# A nanobody interface on an SCP2 sterol-binding domain

The target was an SCP2 sterol-binding domain-containing protein from Actinomycetes, possibly a single domain of the full protein. Its site comprised several helices, including one near the N terminus, and adjoining loops.

Target sequence: MEALGRWGTPLLATGRGDDVFQPRWLTLALPALLRGATAEPPVELGIETDGLRMVLRIDEDGPHVFVRPDDQPETLLIAPPDVVVGFAAGTISPDQAATAGELRGDPDVLRAVFDITSRRHP

Starting nanobody: QVQLVESGGGLVQAGGSLRLSCAASRRTDDLNYMAWFRQAPGKEREFVAKIFLLINYITYGDSVKGRFTISRDKGKNTVYLQMDSLKPEDTAVYYCAATSKFPVTDSADLFDYWGQGTQVTVSS

All structures and binding outcomes were computed predictions, and none was measured experimentally. Residues were numbered sequentially along each chain, without an antibody scheme.

The nanobody initially met the target with all three binding loops: Tyr33 in CDR1; Phe52, Ile55, Asn56 and Tyr57 in CDR2; and Phe102 and Val104 in CDR3. Each round made one binder change to the current lead, the best design so far, and was judged against it.

## Contacts from CDR2 and CDR3

Round 1 tested Y57S, replacing a CDR2 tyrosine that lay against target Phe21, Pro81 and Asp82. The variant ranked far worse. It could not be placed reliably, probably because serine was too small to cover that surface.

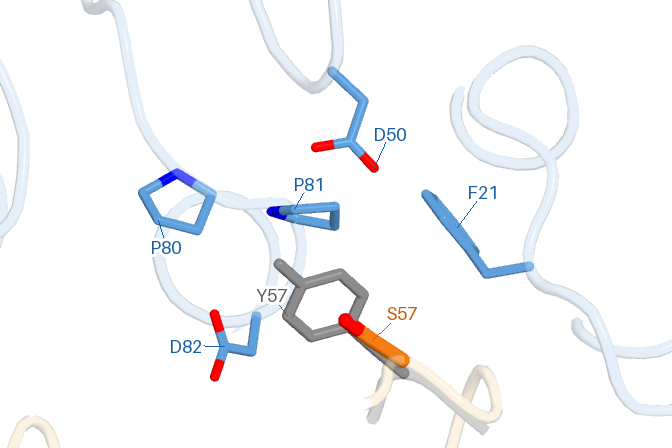
Y57S, with the old side chain in gray, the new one in orange, and target residues including Phe21, Pro81 and Asp82 in blue. Dashes in these pictures mark polar contacts in a single prediction; the text follows the consensus of the predictions, so the two can differ.

In round 2, V104A shortened a CDR3 valine resting on target Ile92. The change was predicted to be neutral and was not kept. Alanine made no steady contact and binder Ile55 left target Leu12, suggesting that both contacts were dispensable in this pose.

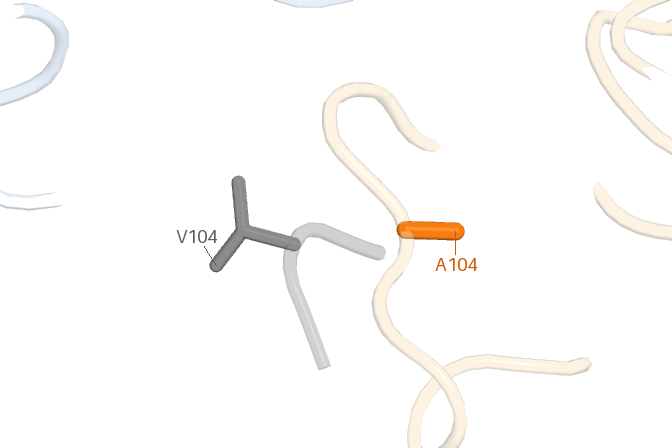
V104A, with the old binder overlaid on the new pose.

Round 3 introduced L54K in CDR2, where leucine grazed target Gly5, Gly8, Thr9, Leu12 and Val85. It ranked about level, leaving the starting design in place. The pose shifted and lysine only brushed target Gly8 and Thr9, so leucine had probably contributed little.

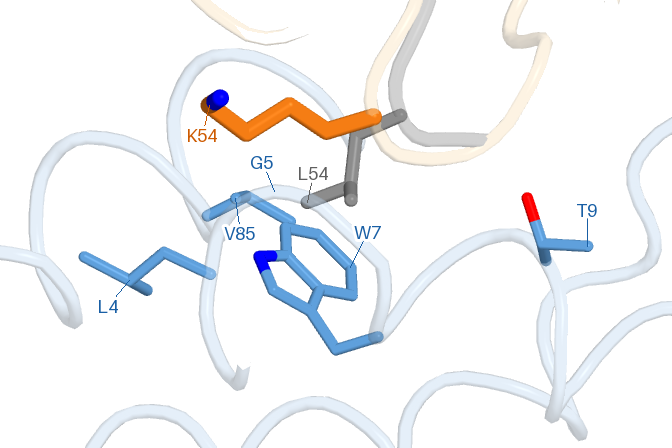
L54K beside target Leu4, Trp7, Thr9 and Val85.

Round 4 replaced the same loosely held leucine through L54M. This came out ahead in the prediction and became the current lead. In a shifted pose, methionine settled against target Val85, its flexible nonpolar chain apparently reaching a surface that leucine had only skimmed.

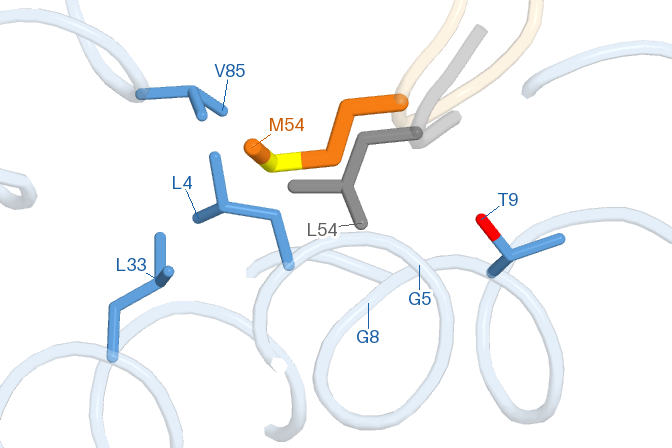
L54M beside target Leu4, Leu33 and Val85.

## The surface around target Asp82 and Val85

Round 5 made Y33N in CDR1, where tyrosine both pressed against target Asp82 and hydrogen-bonded to it. Predicted binding was far weaker, and no dependable pose emerged. Asparagine can donate hydrogen bonds too, but likely lacked the ring's reach and surface.

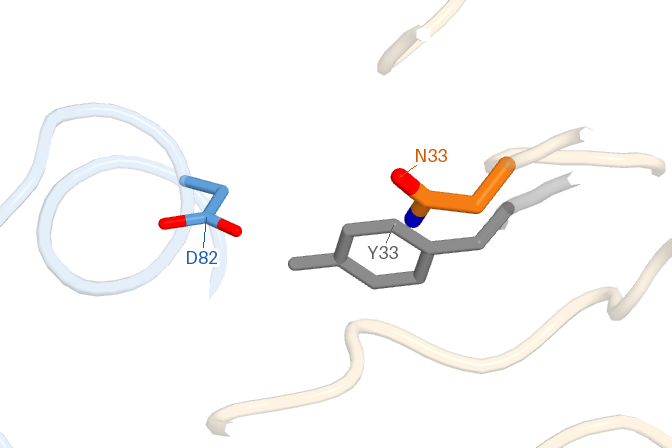
Y33N beside target Asp82.

In round 6, F102I removed a CDR3 ring lying across target Gly86, Thr91 and Ile92. The variant was a far poorer predicted binder, with an uncertain placement. Hydrophobicity alone seemed insufficient, perhaps because a flat ring fits over a helical glycine better than a branched chain does.

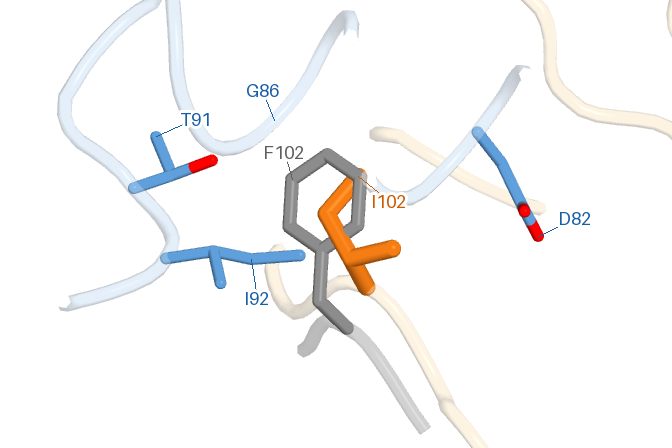
F102I beside target Gly86, Thr91 and Ile92.

Round 7 returned to the tyrosine bonded to target Asp82 with Y33K. It came out far behind and could not be positioned with confidence. Although lysine could in principle pair with aspartate, charge apparently did not substitute for the ring and its hydroxyl.

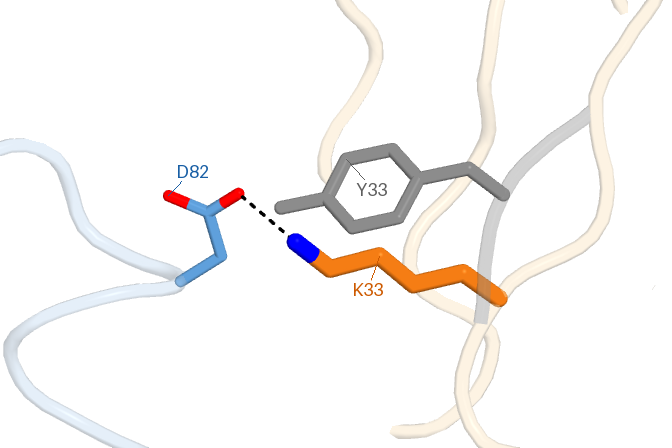
Y33K beside target Asp82.

Round 8 used Y57W to enlarge the ring on target Phe21, Pro81 and Asp82. The ranking hardly moved, so tyrosine stayed. As the pose shifted, tryptophan kept those partners and added target Asp50, while binder Met54 gained target Trp7. Together with Y57S, this suggested that a ring mattered but extra bulk did not.

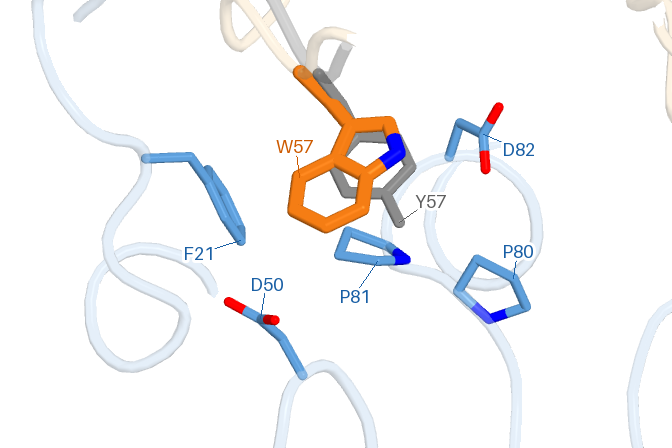
Y57W beside target Phe21, Asp50, Pro81 and Asp82.

Round 9 applied M54F to the methionine on target Val85. Predicted binding was stronger, and this variant became the current lead. The pose adjusted, with phenylalanine contacting target Leu4, Trp7, Gly8, Leu12, Leu33 and Val85, and binder Phe102 also reaching Leu4. The rigid ring probably filled a hydrophobic recess between helices more completely.

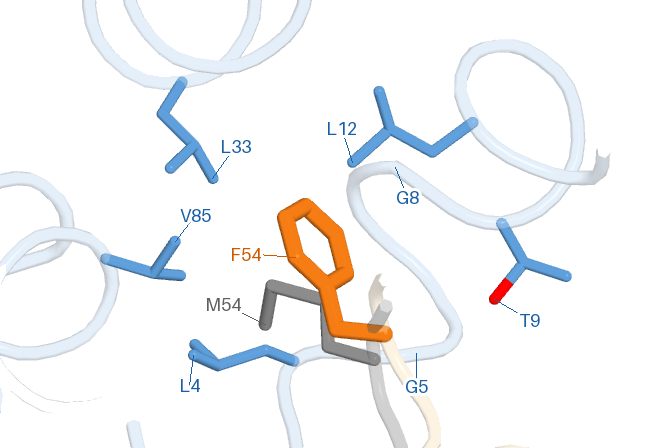
M54F beside target Leu4, Gly8, Leu12, Leu33 and Val85.

## The CDR3 and CDR1 margins

Round 10 repeated V104A, now that the valine only grazed target Ile92. The variant ranked worse. The pose moved, and alanine again found no stable partner. The contacts did not explain the difference from round 2, but a neutral result evidently need not carry over to a later design.

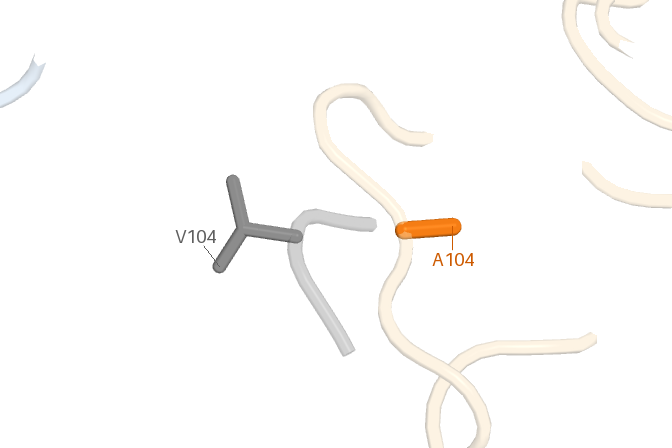
V104A, with the preceding binder superimposed on the new pose.

In round 11, D29S altered a CDR1 aspartate whose backbone hydrogen-bonded to that of target Arg6. The change was predicted to be deleterious. Serine lost the bond and merely skimmed target Ala3, Leu4 and Gly5, so the aspartate side chain may have helped position the loop.

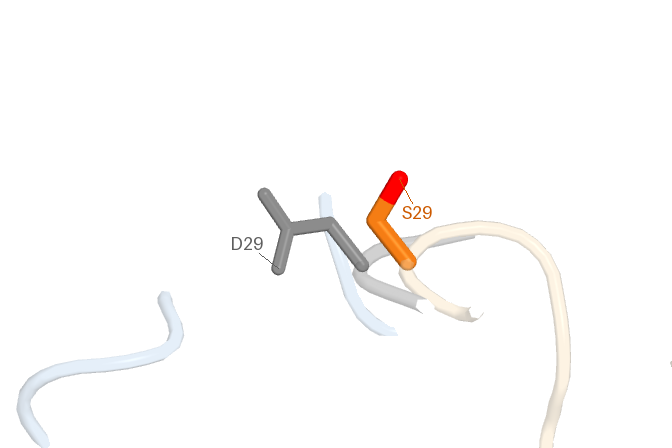
Close-up of D29S in the binder.

Round 12 reversed a neighboring charge with D30R, where aspartate lightly touched target Ala3 and Arg6. It came out behind. In a shifted pose, arginine made only faint contact with target Arg6, whose like charge may have repelled it.

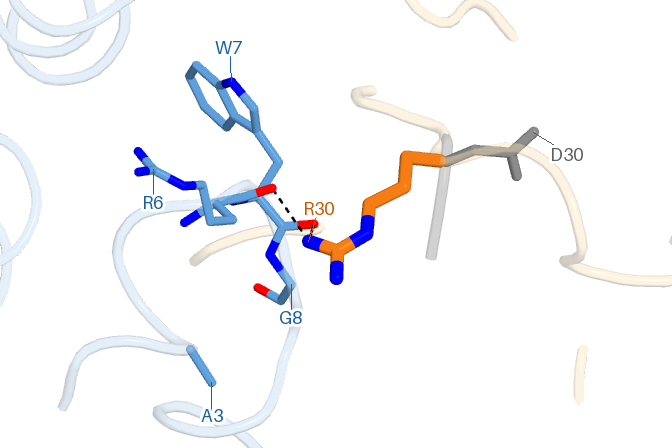
D30R beside target Ala3, Arg6, Trp7 and Gly8.

## Along CDR2 and the tip of CDR3

Round 13 tested I55L at a CDR2 residue seated on target Leu12 and Phe21. Predicted binding was essentially unchanged, and isoleucine was retained. Leucine met target Phe21, Leu26, Pro81 and Val85, and binder Val104 regained target Ile92. One set of nonpolar contacts had apparently been traded for an equivalent one.

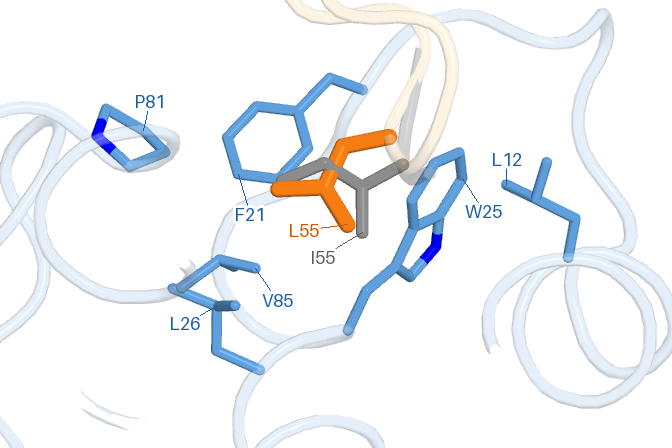
I55L beside target Leu12, Phe21, Leu26, Pro81 and Val85.

In round 14, F52Q replaced a CDR2 ring that contacted target Leu4, Asp82 and Val85. The design ranked far worse. In the altered pose, glutamine lay against target Trp7 and Asp82, binder Asn32 hydrogen-bonded to Trp7, and binder Ile55 reached target Pro81. However, binder Phe54 lost target Leu4, Gly8 and Val85, suggesting that the ring at position 52 had helped seat its neighbor.

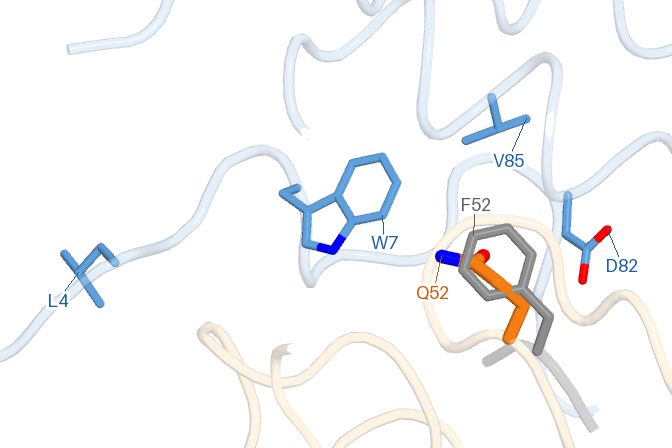
F52Q beside target Leu4, Trp7, Asp82 and Val85.

Round 15 introduced P103L at a CDR3 proline in glancing contact with target Asp82. The result was a better predicted binder and became the current lead. Leucine only brushed target Asp82, Val83 and Ile92, while binder Val104 closed onto Ile92 and binder Phe54 lost target Gly8. The benefit may have been indirect, arising from release of proline's backbone constraint.

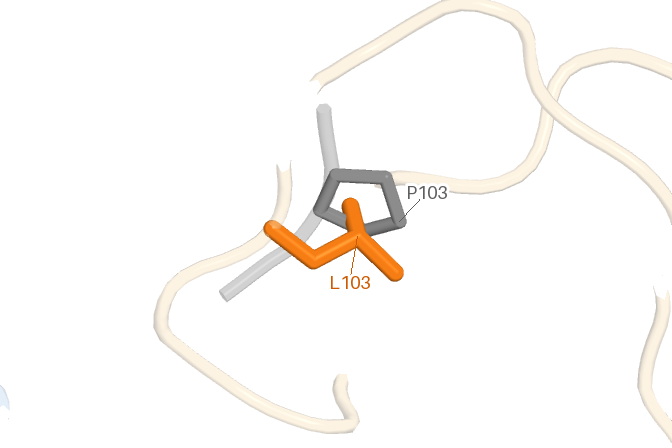
Close-up of P103L in the binder.

Round 16 made N56K in CDR2, where asparagine skirted target Gly17, Asp19 and Phe21. Predicted binding weakened. Lysine scarcely reached Asp19 and Phe21. Binder Ile55 gained target Pro81 and binder Phe102 gained target Val85 and Ala89, but binder Phe54 and Phe102 both lost target Leu4. The longer chain possibly disturbed packing without forming a compensating salt bridge.

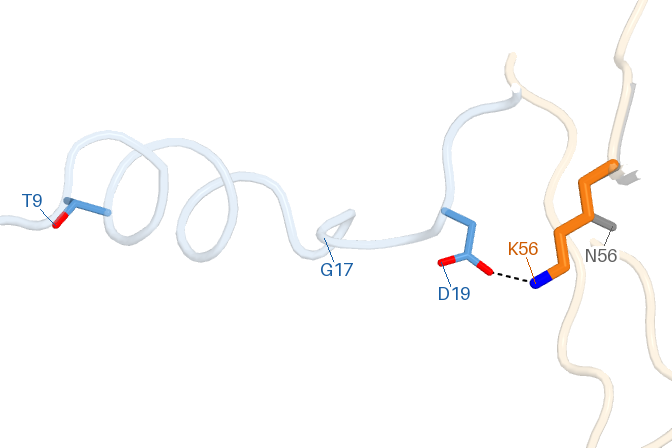
N56K beside target Thr9, Gly17 and Asp19.

Round 17 removed the same lightly engaged side chain with N56G. The variant ranked about the same and was not adopted. Glycine stayed just within reach of target Asp19 and Phe21, and binder Phe102 added target Val85 and Ala89. The amide therefore seemed to contribute little.

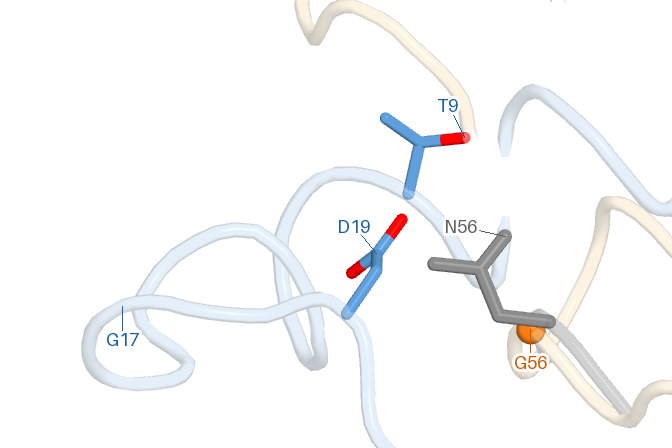
N56G beside target Thr9, Gly17 and Asp19.

In round 18, F54W enlarged the ring lodged among target Leu4, Trp7, Leu33 and Val85. This was predicted to be neutral, so phenylalanine remained. Tryptophan kept those partners except Trp7, and binder Phe102 lost target Leu4. The recess appeared to accept a larger ring without benefiting from it.

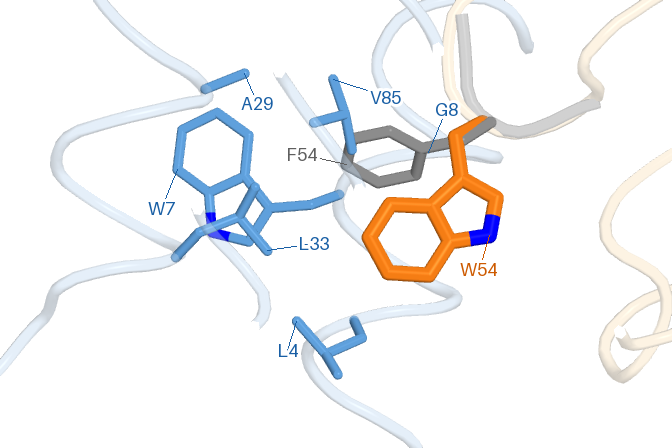
F54W beside target Leu4, Trp7, Leu33 and Val85.

## The complete interface

The best design came from round 15 and carried L54F, reached through methionine, and P103L. It ranked far better than the start, and its interface was predicted with moderate confidence.

Final nanobody: QVQLVESGGGLVQAGGSLRLSCAASRRTDDLNYMAWFRQAPGKEREFVAKIFLFINYITYGDSVKGRFTISRDKGKNTVYLQMDSLKPEDTAVYYCAATSKFLVTDSADLFDYWGQGTQVTVSS

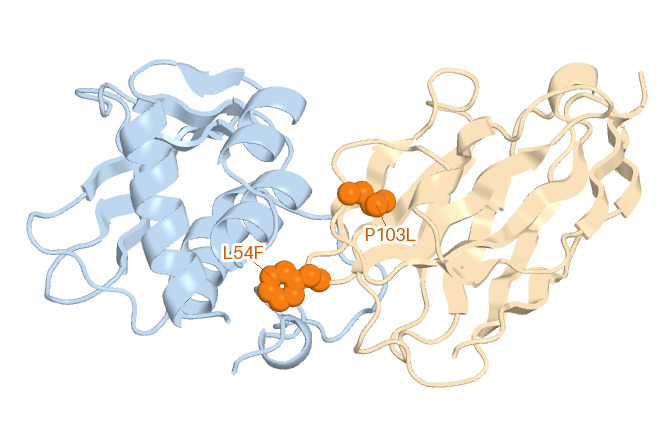
The final complex, with the target in pale blue, the binder in pale orange, and the L54F and P103L side chains as orange spheres.

The predictions favored an interface carried by aromatic binder residues: Tyr33 hydrogen-bonding to target Asp82, Phe52 on target Asp82 and Val85, tyrosine or tryptophan at 57 on target Phe21 and Pro81, and Phe102 across target Gly86, Thr91 and Ile92. Binder position 54 did best with phenylalanine or tryptophan among target Leu4, Leu33 and Val85.

Around this core, the predictions preferred leucine to proline at binder position 103 and, once Phe54 was present, valine to alanine at 104. They accepted isoleucine or leucine at 55 and asparagine or glycine at 56. They disfavored serine at 29 and arginine at 30 in place of aspartate, and lysine at 56. Above all, they argued against removing the rings at 33, 52, 57 or 102, where every nonaromatic replacement tried ranked far worse.